# Reading a helical minibinder against IscR, one mutant at a time

The starting design is a 69-residue minibinder that lays two helices against IscR, a helix-turn-helix transcriptional regulator from Planctomycetota. All structures and binding outcomes here are computed, and none comes from an experiment.

Target sequence: MISKTAEYALRAVTCLAVEPEASTSADVLAEKTKVPRRYLTRVLQDLASMGLVTSRSGPGGGYLLAHATDEVTILDVINAVAPLERINACPLGLKSHSSLCPLHAELDRAYAATEAAFAAVTIRQLLESTNPIVPLCEVTSS

Starting design: SRAARRRRLRREIRETRTIIRMLKRKLKGGQAKAKATGKDSDKRLAGRYKKALKRAQARLRRLIRMYNQ

Computed backbone of the complex, before any changes:
Amino acid sequence: MISKTAEYALRAVTCLAVEPEASTSADVLAEKTKVPRRYLTRVLQDLASMGLVTSRSGPGGGYLLAHATDEVTILDVINAVAPLERINACPLGLKSHSSLCPLHAELDRAYAATEAAFAAVTIRQLLESTNPIVPLCEVTSS
Amino acid sequence: SRAARRRRLRREIRETRTIIRMLKRKLKGGQAKAKATGKDSDKRLAGRYKKALKRAQARLRRLIRMYNQ
């Protein structure tokens, strides 16, 4: 259902959300998330273009979340980099199909349910789960 | 410290204003494209920029209130 690009974006956002007041360099993010650097650069640019992350230049610079973790949902992150598909017209382009046929209507209903599920979970909720493992991010012991 | 807090808030306000300017441009362009094409995907993209803009504006208001305290 979600793309590899969307998964990479969730890894990056979750990693930044662990310490939301600290900026994190692209190198450190790549190390912690296991996202290839090429894809990480694209993911960070897309997240920034939707106002979800910001960057700071200079010594101690890097990336950080632009919003509180309870203000960003899983859906917001996915849609910033690889928006979920919806079906509004026949995907085959058939001229005889003036409305969505029953098969594609059922598929779109499933896509809508997926959107609703991802919209219901904030990044804060992911971090506050009872599982002691930090989601999608390698953490360095202190 | 009080001075460090105010410096941090000034930086965050500046950054949020930059984000708001960017989102306003993207929203305007996205709305124009959605009107021109009529495509649902273009309408949904414009809607995402509108939601992002509202969120950034709310953050800016909160940051200014904190700065004036």

On the binder's first helix, R11 and E15 meet target R56, M22 and K26 rest against target S49, and L23 touches target M50. On the second, Y49 and A52 also contact M50, while K51, R55 and R62 form salt bridges with the target's acidic D76 or E71. Binder R59 lies by target A66 and H67, and binder D40, R44 and R48 reach the target stretch from N79 to N88.

Each mutant is made from the best design so far, the incumbent, and compared with it.

## 1. E12->D and M22->F

Q: What do E12->D and M22->F do to the first helix?

A: Predicted affinity is much lower. The shortened acid at 12 loses a marginal contact with target R56. Position 22 leaves target S49, its new aromatic ring meeting target L52 and H67 in a different binding pose. The bulkier ring may favor this rearrangement, but the two effects cannot be separated.

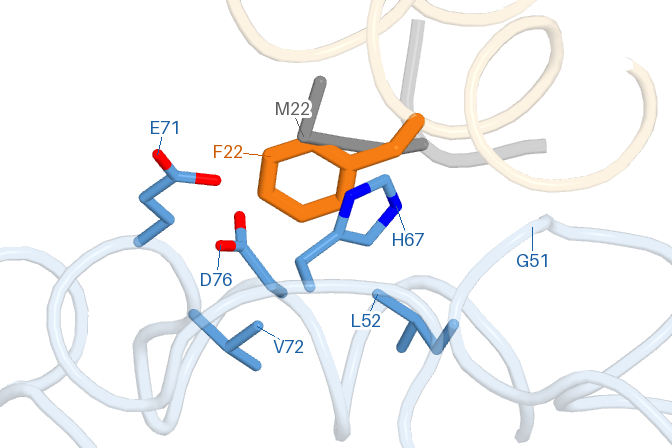
M22->F near target L52 and H67, with the old binder overlaid on the new pose: old side chain gray, new one orange, target residues blue. Throughout, dashed lines are the polar contacts of just the one model drawn; the text follows the consensus of the predictions, so the two can differ.

## 2. R44->Q

Q: How does R44->Q fare in the second helix?

A: Predicted affinity decreases sharply. Arginine lies against target R86, whereas the shorter glutamine only grazes target N88. Binder D40 also loses its hydrogen bond to N88, and binder A52 and R55 lose contact with target M50 and E71, respectively. The long side chain may help seat the whole helix.

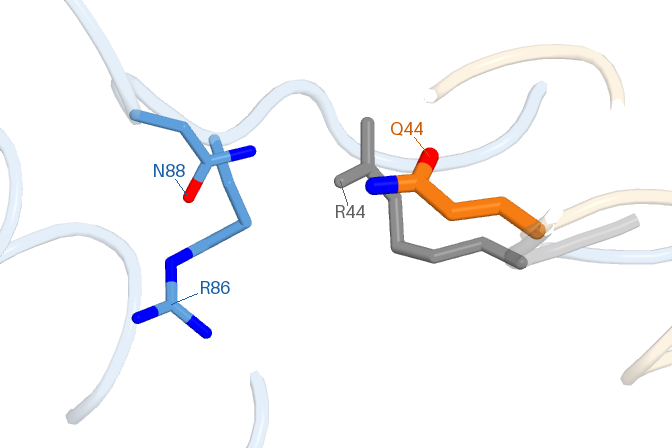
R44->Q beside target R86 and N88.

## 3. R11->K and R55->V

Q: What happens with R11->K and R55->V, one on each helix?

A: Predicted affinity is far lower, and the binder has no reliable placement. Lysine keeps the positive charge that sits near target R56. Valine cannot reproduce R55's salt bridge to target D76, making it the likelier culprit, though neither replacement is tested alone.

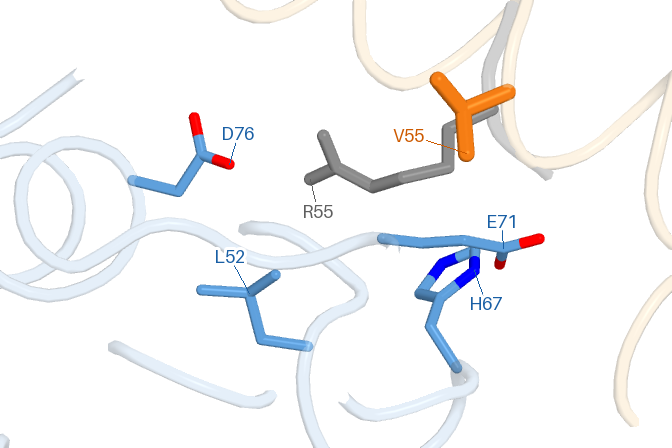
R55->V, overlaid on the earlier pose, near target H67, E71 and D76.

## 4. L45->I

Q: What comes of L45->I, which swaps isomers in the second helix?

A: Predicted affinity decreases greatly, leaving no trustworthy pose. Leucine only brushes target M50, so its contacts explain little. Isoleucine branches closer to the backbone, which might disturb the helix.

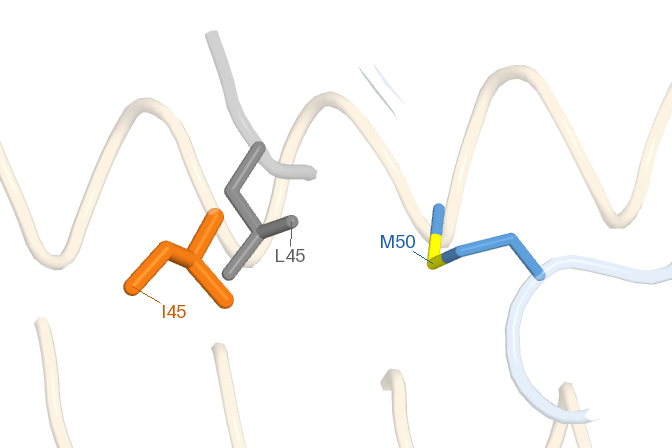
L45->I beside target M50.

## 5. Y49->L and R55->Y

Q: How does the second helix take Y49->L with R55->Y?

A: Predicted affinity is much lower, and the placement becomes uncertain. The mutant removes the ring lying against target M50 and the charge paired with target D76. Either loss could be responsible.

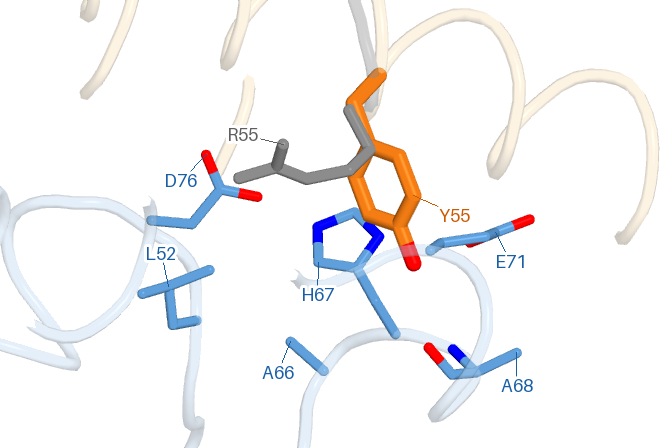
R55->Y, overlaid on the earlier pose, near target H67, E71 and D76.

## 6. R62->M

Q: What does R62->M do late in the second helix?

A: Predicted affinity decreases. The salt bridge to target E71 disappears, and the binder adopts another pose, with methionine against target L52 and D76. The charge pair probably helps hold the helix in register.

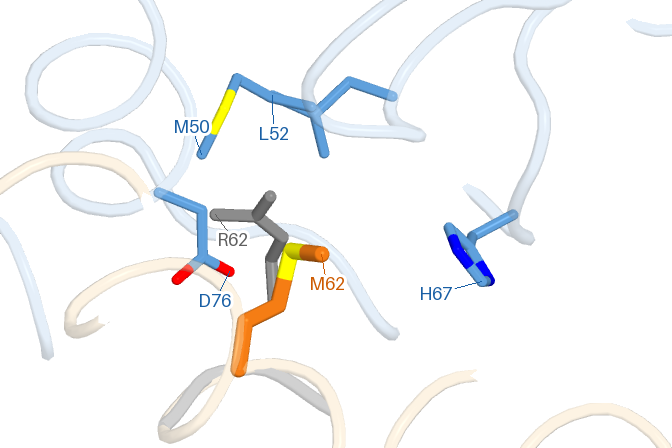
R62->M near target L52 and D76, with the old binder overlaid on the new pose.

## 7. L45->V and R48->K

Q: What follows from L45->V and R48->K, a turn apart in the second helix?

A: Predicted affinity is far lower, with no dependable pose. Lysine retains the charge but lacks the flat tip of the arginine that contacts target N79 and P83. Valine, like isoleucine in mutant 4, branches near the backbone at 45, so it could account for the loss alone.

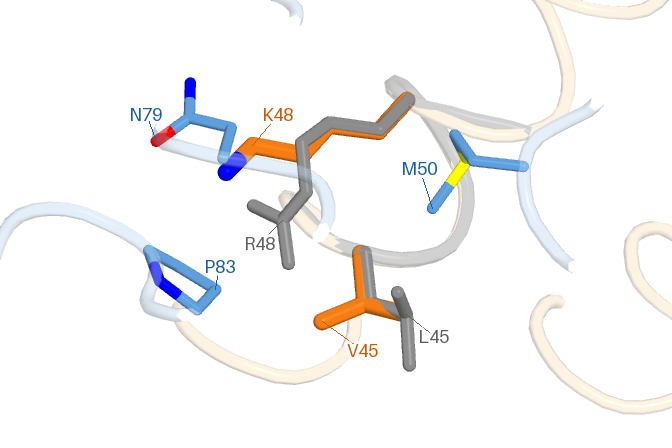
L45->V and R48->K, overlaid on the earlier pose, near target M50, N79 and P83.

## 8. I19->Q and M22->T

Q: What if the first helix receives I19->Q and M22->T?

A: A large decrease in predicted affinity follows, and the pose is unresolved. In the incumbent, I19 skims target G51, T54 and A66, and M22 touches target S49. Making both polar may weaken packing against the target or between the binder's helices.

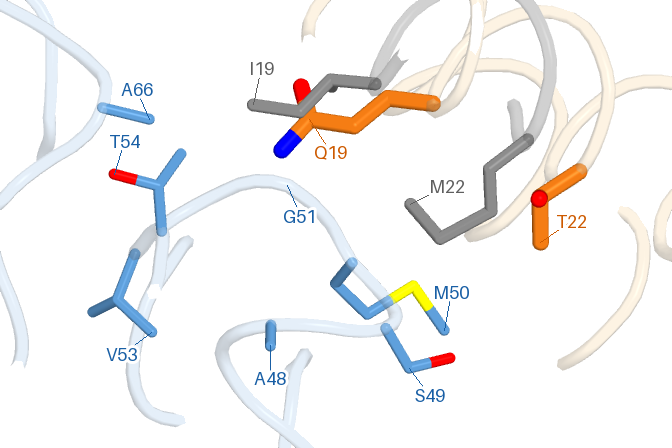
I19->Q and M22->T near target S49, G51, T54 and A66.

## 9. R44->F

Q: How does an aromatic replacement, R44->F, perform?

A: Predicted affinity is much lower, and no convincing pose emerges. Arginine's contact with target R86 puts like charges together, yet neither neutral replacement helps. Its reach and flexibility may matter more than any repulsion.

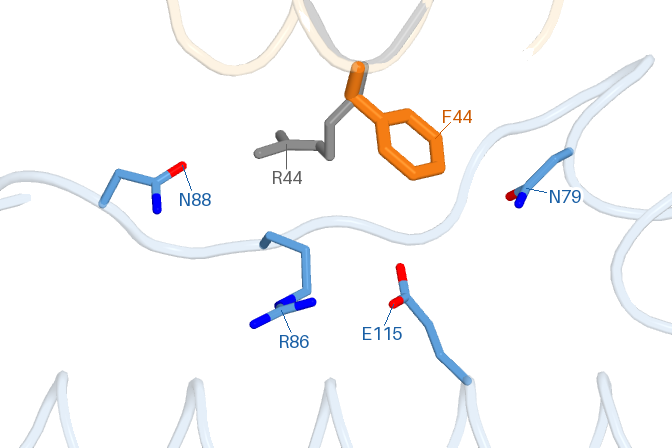
R44->F, overlaid on the earlier pose, near target R86 and N88.

## 10. I19->R

Q: What does I19->R do on its own?

A: Predicted affinity decreases steeply, and the binder cannot be placed with confidence. A long, charged side chain may fit poorly where isoleucine lightly touches the small target residues G51, T54 and A66.

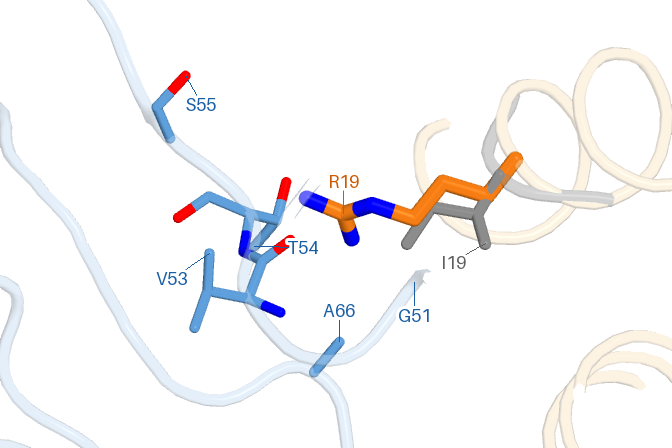
I19->R, overlaid on the earlier pose, near target G51, T54 and A66.

## 11. M22->S and K26->N

Q: How do M22->S and K26->N work together in the first helix?

A: Predicted affinity is lower. Both original residues touch target S49; serine now makes no lasting target contact, while asparagine hydrogen-bonds to the S49 backbone. Target M50 gains contact with binder R48 but loses binder A52. A new hydrogen bond does not guarantee a net gain.

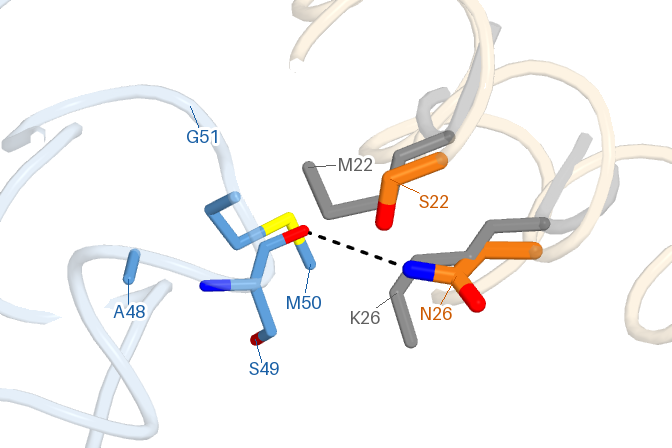
M22->S and K26->N near target S49 and M50.

## 12. I19->L

Q: What is the effect of the conservative I19->L?

A: Predicted affinity decreases. Leucine contacts target S49 in place of isoleucine's light touches, and binder R62 gains a hydrogen bond to target H67. However, binder L23 leaves target M50, and binder R11 and E15 lose their packing and salt bridge with target R56. Isoleucine's shape may help position the first helix.

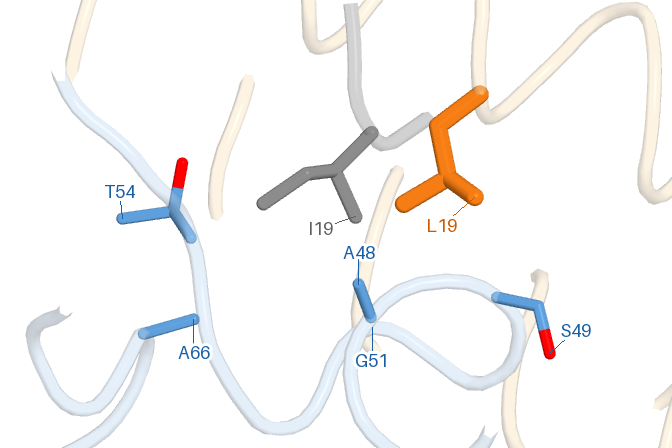
I19->L near target S49, G51, T54 and A66.

## 13. M22->E and K51->Y

Q: What results from M22->E in the first helix and K51->Y in the second?

A: Predicted affinity is much higher, and this mutant becomes the incumbent. Lysine's salt bridge to target D76 gives way to a tyrosine that lies against target L75, D76 and N79 and hydrogen-bonds to D76. Glutamate at 22 gives up methionine's contact with target S49 and finds no stable partner on the target.

The pose shifts too. Binder K26 hydrogen-bonds to the target S49 backbone, and binder R48 gains a salt bridge to target D46 and contact with target M50. Binder R11 and E15 lose their interactions with target R56. Tyrosine's broad ring and polar tip offer a plausible explanation, but neither replacement is isolated, and both carry forward.

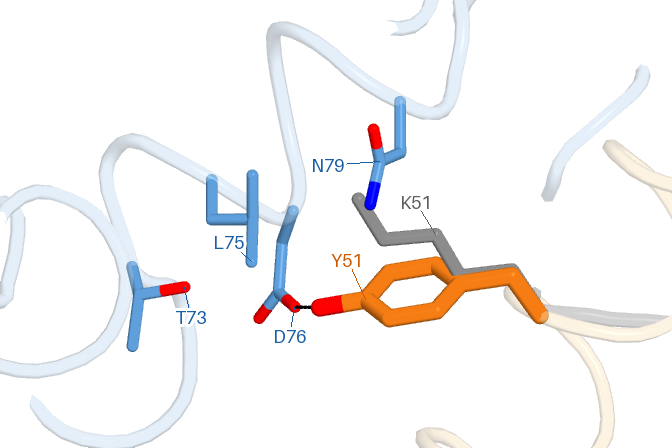
K51->Y near target L75, D76 and N79, with the old binder overlaid on the new pose.

## 14. R59->N

Q: What does R59->N do in the second helix?

A: Predicted affinity is lower. In the incumbent's shifted pose, R59 contacts target H67 and E71, hydrogen-bonds to H67 and the E71 backbone, and forms a salt bridge with target D76. Asparagine keeps the packing and the H67 bond but loses the rest. Its short, polar side chain may offer too little in exchange.

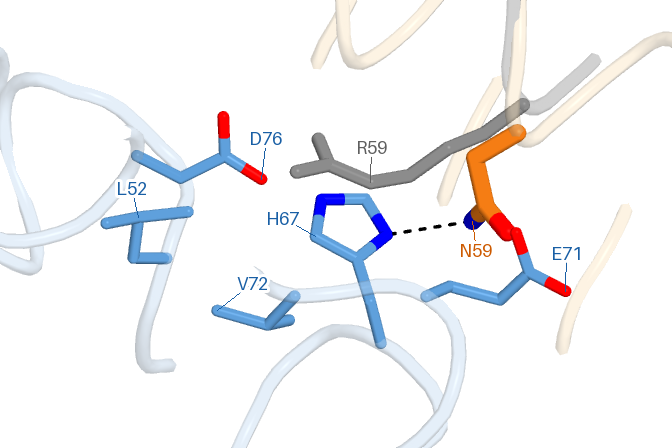
R59->N near target H67, E71 and D76.

## 15. A52->I and R55->H

Q: How do A52->I and R55->H fare in the middle of the second helix?

A: Predicted affinity decreases greatly, with no credible pose. Isoleucine may crowd target M50 where alanine fits, while the shorter, mostly neutral histidine is a poor substitute in R55's salt bridge to target D76. Their contributions cannot be separated.

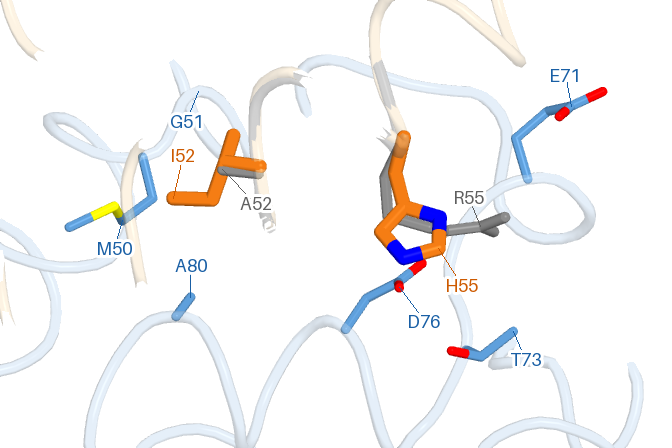
A52->I and R55->H, overlaid on the earlier pose, near target M50 and D76.

## 16. R59->I

Q: What happens with a nonpolar replacement, R59->I?

A: Predicted affinity increases, and I59 joins E22 and Y51 in the new incumbent. Isoleucine rests against target H67 and E71 without any of arginine's hydrogen bonds or its salt bridge, so their loss alone cannot explain mutant 14. This spot seems to prefer a nonpolar surface, perhaps because polar groups pay a price for shedding water here.

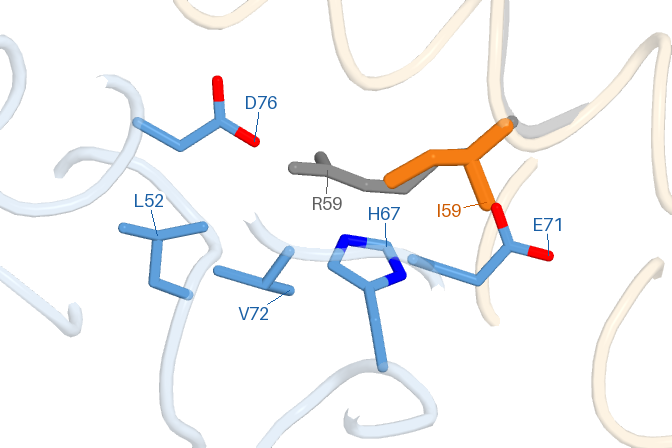
R59->I near target H67, E71 and D76.

## 17. K26->P and R48->H

Q: What comes of K26->P in the first helix and R48->H in the second?

A: Predicted affinity is far lower, and the pose becomes unreliable. Proline tends to break helices and cannot supply lysine's hydrogen bond to the target S49 backbone. Histidine is unlikely to match arginine, which pairs with target D46, touches target M50 and P83, and hydrogen-bonds to the target A80 backbone. Either could cause the loss.

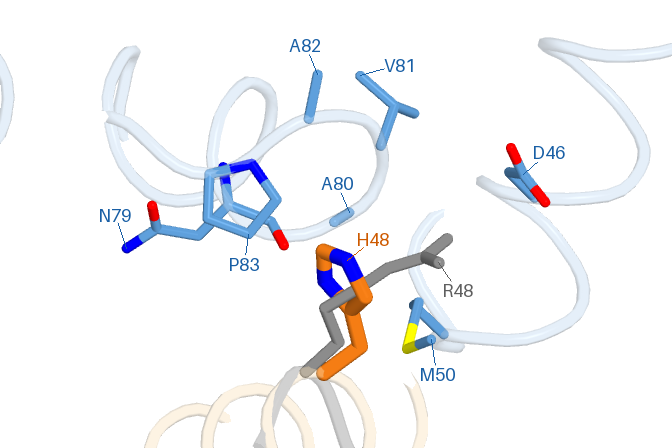
R48->H, overlaid on the earlier pose, near target D46, M50, A80 and P83.

## What this target wants from a binder

The best design is mutant 16, carrying M22->E, K51->Y and R59->I. Its predicted affinity is much higher than the starting design's, and its interface is modelled with confidence.

Final design: SRAARRRRLRREIRETRTIIRELKRKLKGGQAKAKATGKDSDKRLAGRYKYALKRAQAILRRLIRMYNQ

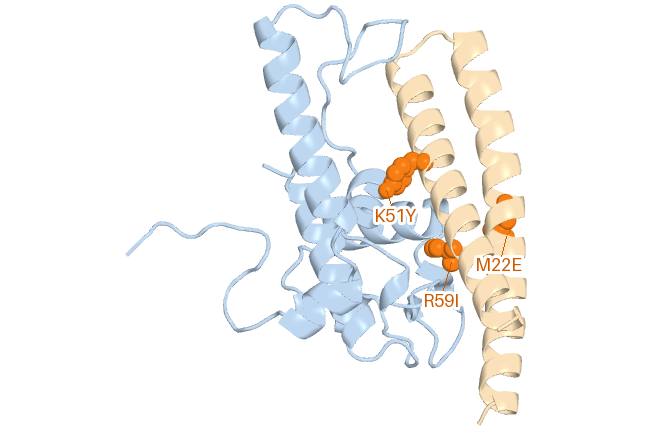
The final complex, with the target pale blue, the binder pale orange and side chains that differ from the start as orange spheres.

The predictions favor an interface carried mainly by the binder's second helix. Target M50 is met by binder L23, Y49 and the small A52. Long, positive side chains serve the target's acids: binder R48 pairs with D46, R55 with D76, and R62 with D70 and E71. Binder K26 donates a hydrogen bond to the target S49 backbone. The evidence for keeping 26, 48, 49, 52 and 55 comes only from paired replacements, and L23 is untested.

More charge is not always preferred. The favored design has tyrosine at 51, introduced alongside E22, against target L75, D76 and N79. At 59, beside target H67 and E71, nonpolar isoleucine does better than arginine or asparagine.

Finally, the predictions argue against removing the arginines at 48, 55 and 62, or putting proline in the first helix. They also discourage replacing binder I19, R44 or L45: all lie outside the main final contacts, yet every replacement tried there on the starting design lowers predicted affinity.